Side-chain changes in a nanobody designed against a cytochrome b5 heme-binding domain

The starting design was a 113-residue nanobody that sat with its three CDR loops and one framework face against helices and loops of the target, a cytochrome b5 heme-binding domain-containing protein from Deuterostomia. Nothing was measured at the bench: all structures and effects on binding were computed.

Target sequence: QKVSQAWWWAPVVPATWEAEENLLTYTGREDQPIYLAVKGVVFDVTSGKEFYGRGAPYNALTGKDSTRGVAKMSLDPADLTHDTTGLTAKELEALEDIFTKVYKAKYPIVGYTARRILNEDGSPNLDFKPEDQPHFDIKDEF

Starting nanobody: QVQLQESGGGLVQAGGSLRLSCAASGNPYIFWGMGWYRQAPGKEREFVAAIINGGNTQYADSVKGRFTISRDNAKNTVYLQMNSLKPEDTAVYYCASIIVSYWGQGTQVTVSS

Backbone model:
Amino acid sequence: QKVSQAWWWAPVVPATWEAEENLLTYTGREDQPIYLAVKGVVFDVTSGKEFYGRGAPYNALTGKDSTRGVAKMSLDPADLTHDTTGLTAKELEALEDIFTKVYKAKYPIVGYTARRILNEDGSPNLDFKPEDQPHFDIKDEF
Amino acid sequence: QVQLQESGGGLVQAGGSLRLSCAASGNPYIFWGMGWYRQAPGKEREFVAAIINGGNTQYADSVKGRFTISRDNAKNTVYLQMNSLKPEDTAVYYCASIIVSYWGQGTQVTVSS
């Protein structure tokens, strides 16, 4: 018997708002966690504070969805956004590689942005699928 | 697979100079952000210098004006020119590929007074 994907959405919408509020807040100040988003996925990059923390080279990527900056390998303020309009095939390939081999591989997911989980009208995106991180699943570790 | 090979460390007197090298190989985006960090005994590893997209550079305050990071894209190599060395610069220096979050093995720099 199939359970509707709407079951998975009911508890996620409030958590999405909290994750996005924490994203905006957590840029490495005062021993706070450090969050950034890539492809609408919010990662806790605190363990990478040497790269992302206050004063670190990639701090500019924190506190926001920096998908474009990751894809273009850019810290230009104009590229510190989710917007992938006009990205080349090579940039999109780099984005997917970095997303998978760096962010999903090294940093736990703590939530998703509204843009990833919701349609423009605020209704649940029924095609949403959570990202898989088996290395951070405590049940699989015994 | 990313590989980082540091070289150029050693013993030098205060006021002297050293040039560290880090040869990198692997995926094509490894060079987007490269940096040098250092760790003295009993201390946390600290940022020294980075060179990122477009050749923009960043430096820790403690090394500004004395150290210069540069890169040679044709050789996939990043350099740290260290001038006016002080005993407090003594540390193991690590090359890092920042976007890949990968560390080299480190090279010892010892500055005698």

Residues are numbered sequentially along each chain, not by an antibody scheme. At the centre, binder I98 lay against target F51, P57 and Y58, while binder I99 met target Y58 and I98. Binder S101 hydrogen-bonded to target K106 and Y107. CDR1 reached target M73, D97 and I98, CDR2 met the loops around target P57 and L75, and the framework covered target E50, F51 and P57.

The first mutant combined I98L and S101E and ranked better than the start. Binder L98 kept the same three partners as isoleucine. E101 retained the serine's hydrogen bonds and added a salt bridge to target K106, a hydrogen bond to target Y52 and contact with target V102. A longer, acidic side chain plausibly suited this lysine and its neighbouring tyrosines, although neither change was tested alone. Both were carried forward in the running best.

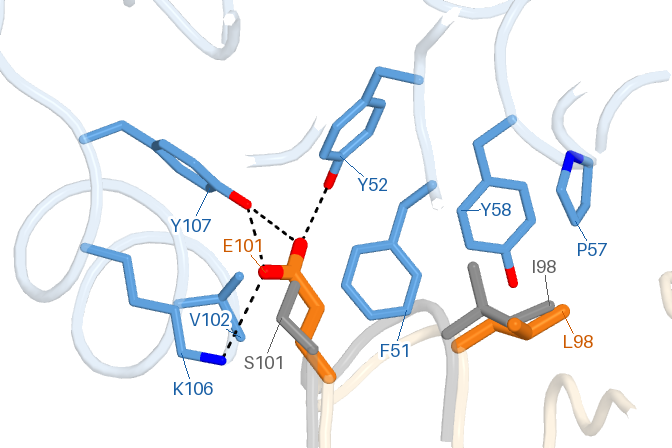
S101E and I98L beside target F51, Y52, Y58, K106 and Y107, with old side chains in gray, new ones in orange and target residues in blue. The close-ups each come from a single predicted structure, whose polar contacts are dashed; only those that persist from model to model count as bonds in the text.

Y29K gave a predicted loss and was dropped. In the running best, binder Y29 rested on target A94 and D97 and hydrogen-bonded to the aspartate. Lysine made no lasting contact, suggesting that a flexible positive charge was a poor substitute for the ring and hydroxyl, even near an acidic helix.

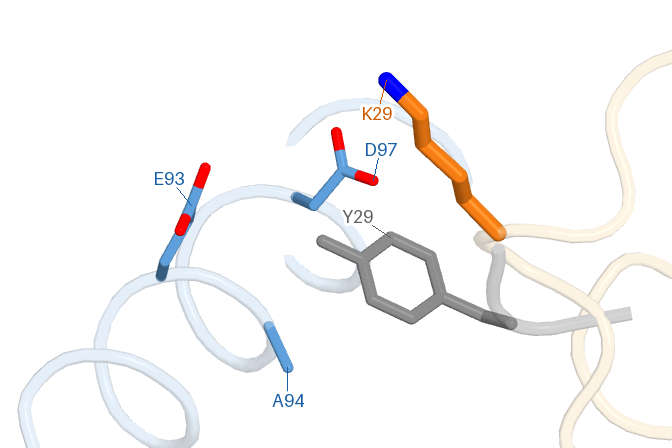
Y29K near target E93, A94 and D97.

With I52F and G54R, predicted affinity was essentially unchanged, and the running best stood. Binder F52 added target P57 to the isoleucine's contacts with target Y58 and L75, and R54 formed a salt bridge to target D76. Binder Q58, however, lost its packing and hydrogen bond with target P57, which may have offset these additions.

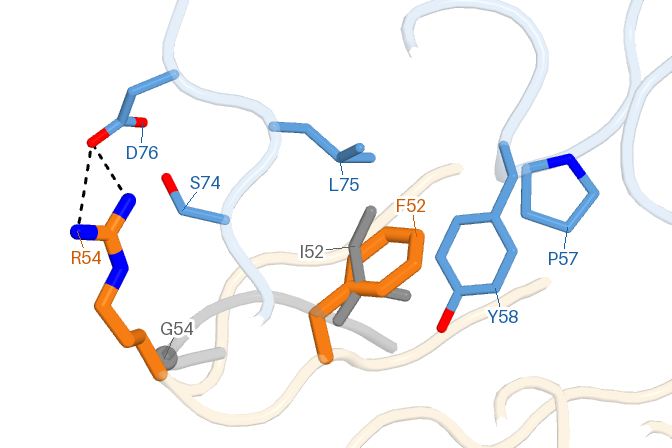
I52F and G54R with target P57, Y58, L75 and D76.

The mutant carrying L98S and I99T underperformed in silico and was set aside. Binder S98 no longer reached target P57. T99 hydrogen-bonded to target Y58 but gave up the isoleucine's packing against target Y58, M73 and I98. Small polar side chains probably covered this hydrophobic patch too poorly for a hydrogen bond to compensate.

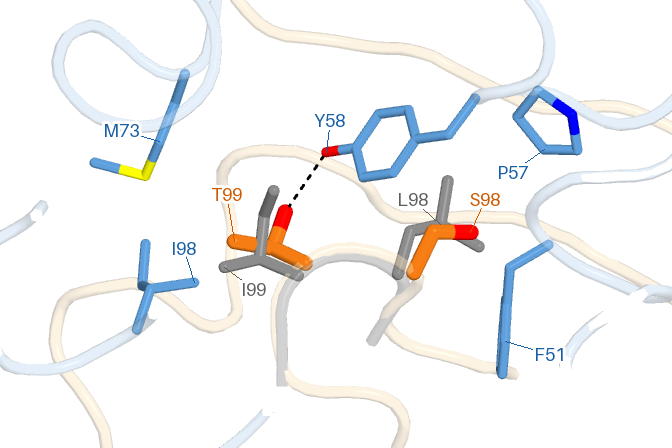
I99T and L98S with target F51, P57, Y58, M73 and I98.

Pairing L98F with V100S produced a large predicted loss, and neither was kept. Binder F98 met the same target residues as leucine. S100 only grazed target V102 and K106, and the backbone hydrogen bonds from binder positions 100 and 101 to target K106 both disappeared. The bulkier ring, the serine or both may have shifted CDR3.

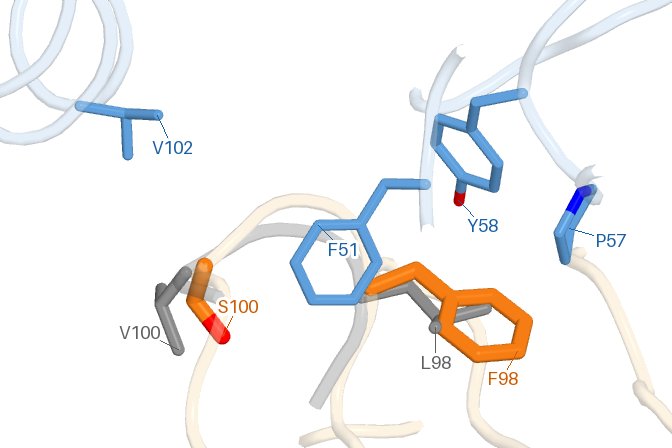
L98F and V100S beside target F51, P57, Y58 and V102.

Y29L, N53G and L98I together ranked far worse than the running best. Binder L29 still touched target D97 but lost the hydrogen bond to it and the contact with target A94. Binder position 53 remained marginal to target M73, and the restored isoleucine kept the leucine's partners. Losing the tyrosine may have contributed, but the contacts did not account for the size of the drop.

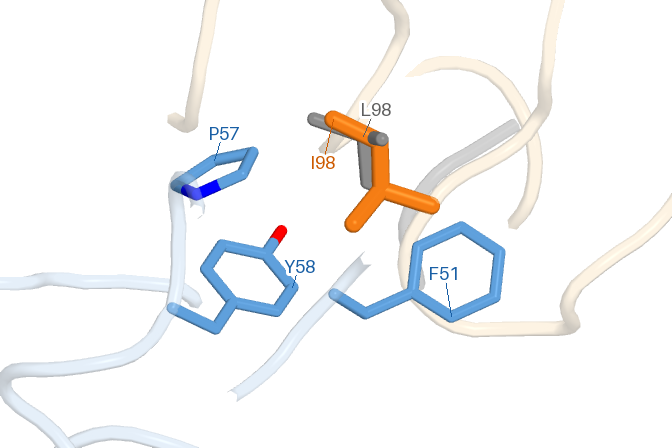
L98I against target F51, P57 and Y58.

Predicted affinity was much lower with L98Y and I99V, which were discarded. Binder Y98 retained the leucine's partners, but the shorter V99 left target Y58, M73 and I98 and merely brushed target V102. Binder Q58 also lost its hydrogen bond to target P57, and binder E101 its packing against target K106. Extra bulk at one position and less reach at the next may have spoiled the central fit.

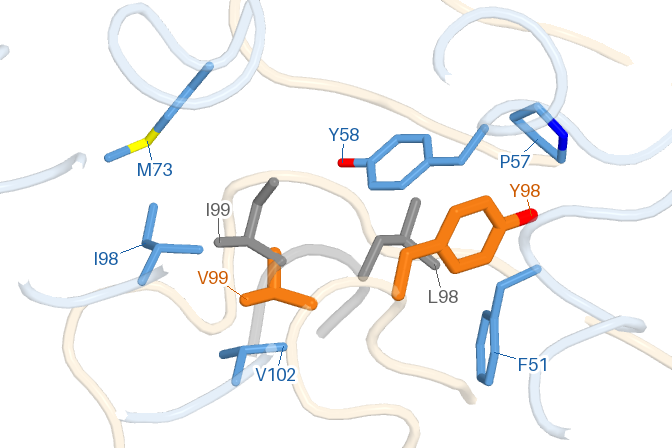
L98Y and I99V among target F51, P57, Y58, M73, I98 and V102.

A mutant with Y29N and E101Y underperformed by a wide margin in silico. It could not be placed reliably on the target, so its contacts were unknown. The changes removed both the ring that met target D97 and the carboxylate that paired with target K106, possibly loosening two anchors at once.

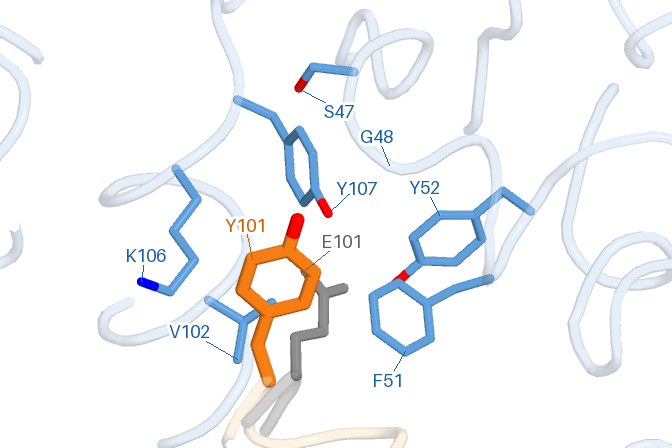
E101Y near target F51, Y52, V102, K106 and Y107.

G33F, L98P and I99V brought a large predicted loss, with no dependable binding geometry. Binder G33 had lain just within reach of target Y58, where a phenyl ring may have lacked room. Proline constrains the backbone, and both CDR3 changes shortened side chains that had covered the patch around target Y58. Their separate effects could not be resolved.

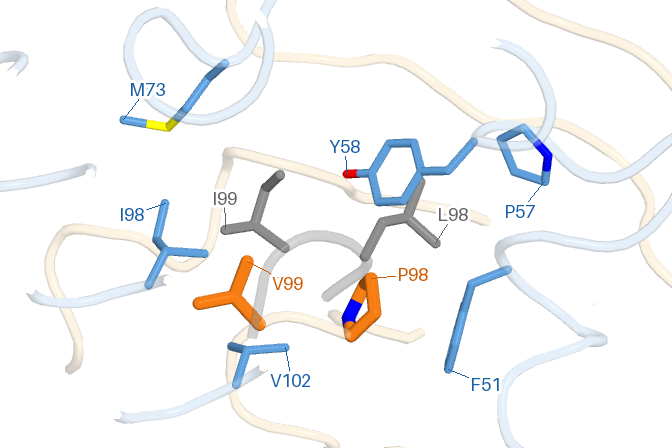
L98P and I99V with target F51, P57, Y58, M73 and I98.

The combination of W32M, V100I and E101W ranked far worse, leaving the running best in place. Its position on the target was uncertain. Binder W32 had touched target M73 and A94, and V100 had bonded through its backbone to target K106. Tryptophan could not reproduce the salt bridge of binder E101, a plausible but unisolated cause.

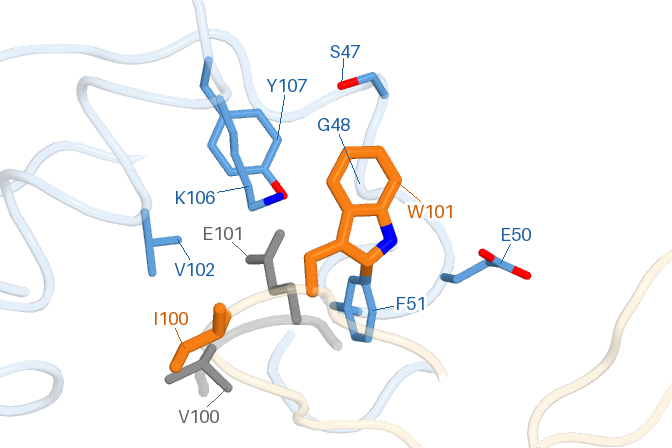
E101W and V100I near target E50, F51, V102, K106 and Y107.

I52F, G54R and V100I together outperformed the running best in silico, and all three were carried forward. As before, binder F52 gained target P57, R54 paired with target D76, and binder Q58 let go of target P57. Since the two CDR2 changes alone had been neutral, V100I appeared to tip the balance in this background. The contacts did not show why: I100 only skimmed target V102, and the valine's backbone hydrogen bond to target K106 was not seen in this model.

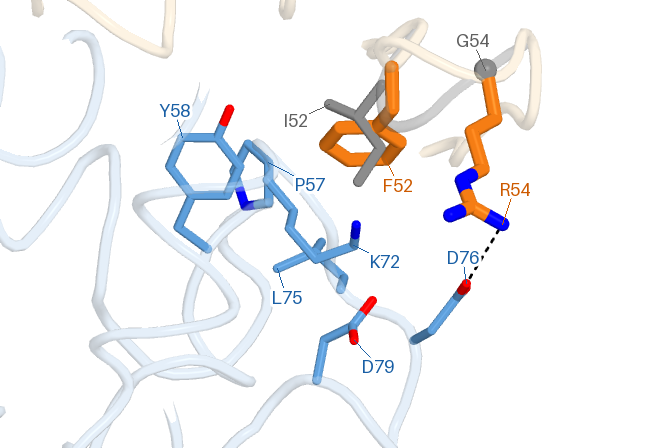
I52F and G54R beside target P57, Y58, K72, L75, D76 and D79.

For Y29F, I99G and E101Y, predicted affinity was far lower than for the new running best, and no trustworthy complex emerged. Phenylalanine lacked the hydroxyl that had bonded to target D97, glycine had no side chain to offer target Y58, M73 and I98, and tyrosine carried no charge for target K106. Any of these could have contributed.

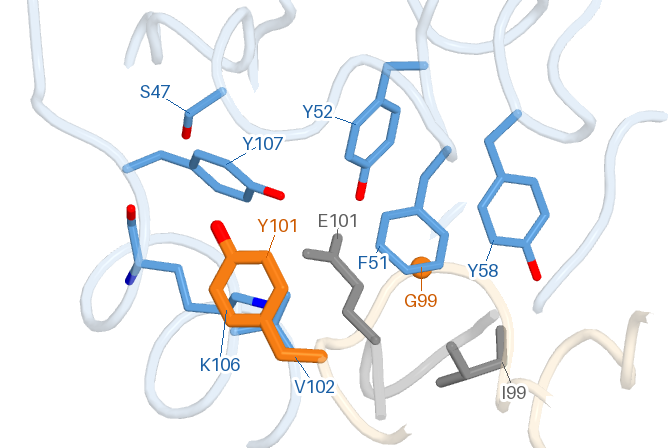
E101Y and I99G, laid onto the earlier design's pose, with target F51, Y52, Y58, K106 and Y107.

Y29R, W32I and E101Y also ranked far worse and were not retained. The binding mode was unresolved. Binder Y29 had contacted target M73, A94 and D97, and W32 had met target M73. Every mutant that replaced binder E101 with an aromatic residue shared this fate, which implicated the lost glutamate, though other changes always accompanied it.

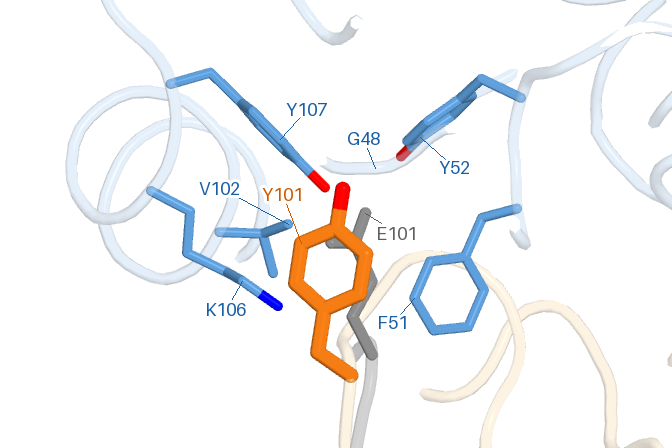
E101Y, superimposed on the earlier design's pose, with target F51, Y52, V102, K106 and Y107.

F52Y alone gave a predicted loss, so phenylalanine stayed. Binder F52 had lain against target P57, Y58 and L75, whereas the tyrosine kept only target L75. The added hydroxyl was probably hard to accommodate on this largely nonpolar surface and displaced the ring.

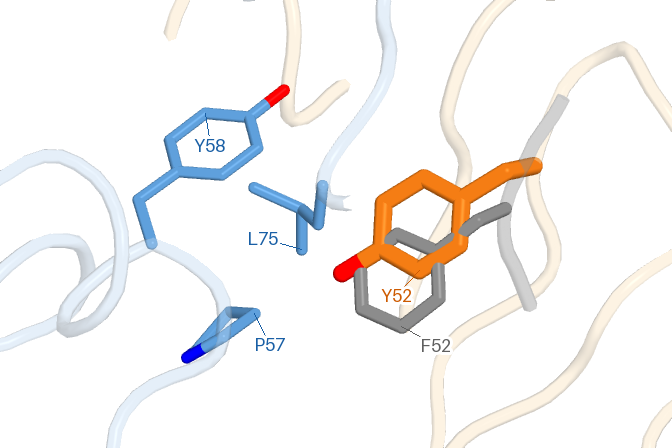
F52Y beside target P57, Y58 and L75.

The single change I99P underperformed severely in silico and was rejected. Binder I99 had bridged target Y58, M73 and I98, but the mutant found no well-defined placement. Proline offers less hydrophobic reach, lacks a backbone NH and restricts loop shape, so it may have disturbed both the packing and the course of CDR3.

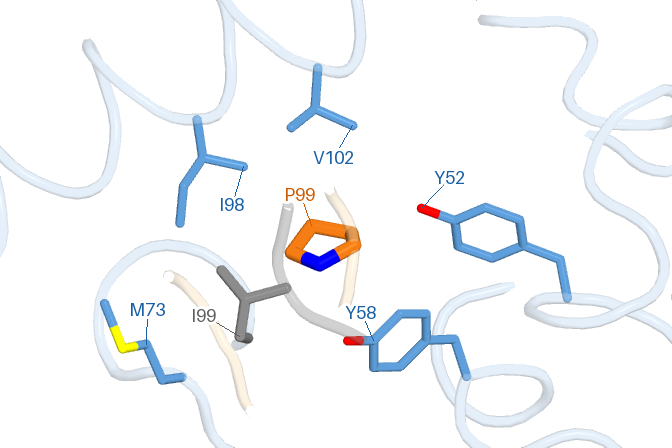
I99P among target Y52, Y58, M73, I98 and V102.

W32K yielded a predicted gain and joined the running best. Binder K32 lay against target M73, as tryptophan had, and formed no salt bridge, so the contacts left the gain unexplained. The lysine's aliphatic stem may have sufficed for packing while its charge suited the nearby acidic helix.

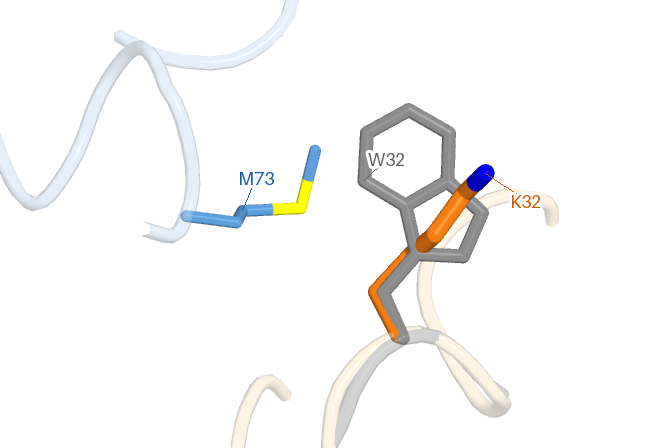
W32K next to target M73.

The best design overall carried W32K, I52F, G54R, I98L, V100I and S101E. It ranked far better than the start, and its interface was predicted with confidence.

Final nanobody: QVQLQESGGGLVQAGGSLRLSCAASGNPYIFKGMGWYRQAPGKEREFVAAIFNRGNTQYADSVKGRFTISRDNAKNTVYLQMNSLKPEDTAVYYCASLIIEYWGQGTQVTVSS

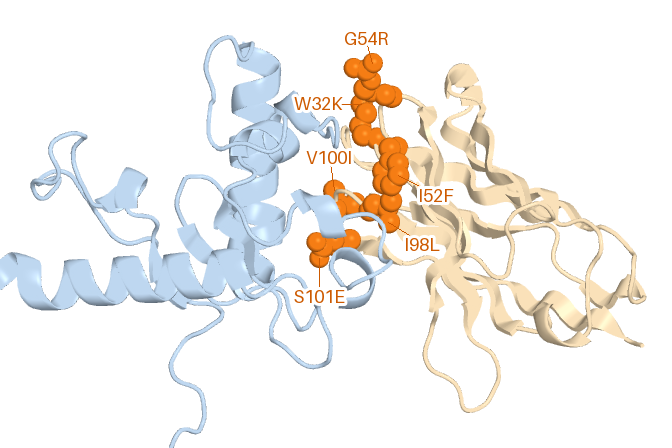
The whole final complex, with the target in pale blue, the binder in pale orange and side chains that differ from the start as orange spheres.

Overall, the predictions favored an aliphatic centre in CDR3, with binder L98 on target F51, P57 and Y58 and binder I99 on target Y58, M73 and I98. Beside it they favored binder I100, whose backbone bonded to target K106 in the final model, and an acidic E101 engaging target K106, Y52 and Y107. At the edges, the preferred binder residues were Y29 for target D97, K32 over target M73, and F52 across target P57, Y58 and L75. Binder R54 paired with target D76, although its own benefit was never isolated. The unchanged framework completed the interface, with binder E44 and R45 pairing with target K49 and E50, and binder Y37, F47 and W103 covering target E50, F51 and P57.

The predictions disfavored lysine at binder position 29, tyrosine at 52 and proline at 99, each tested alone. On the weaker evidence of combined changes, they also argued against other replacements of binder Y29, aromatic, small polar or proline residues at 98, shorter side chains at 99, and an aromatic ring in place of the glutamate at 101.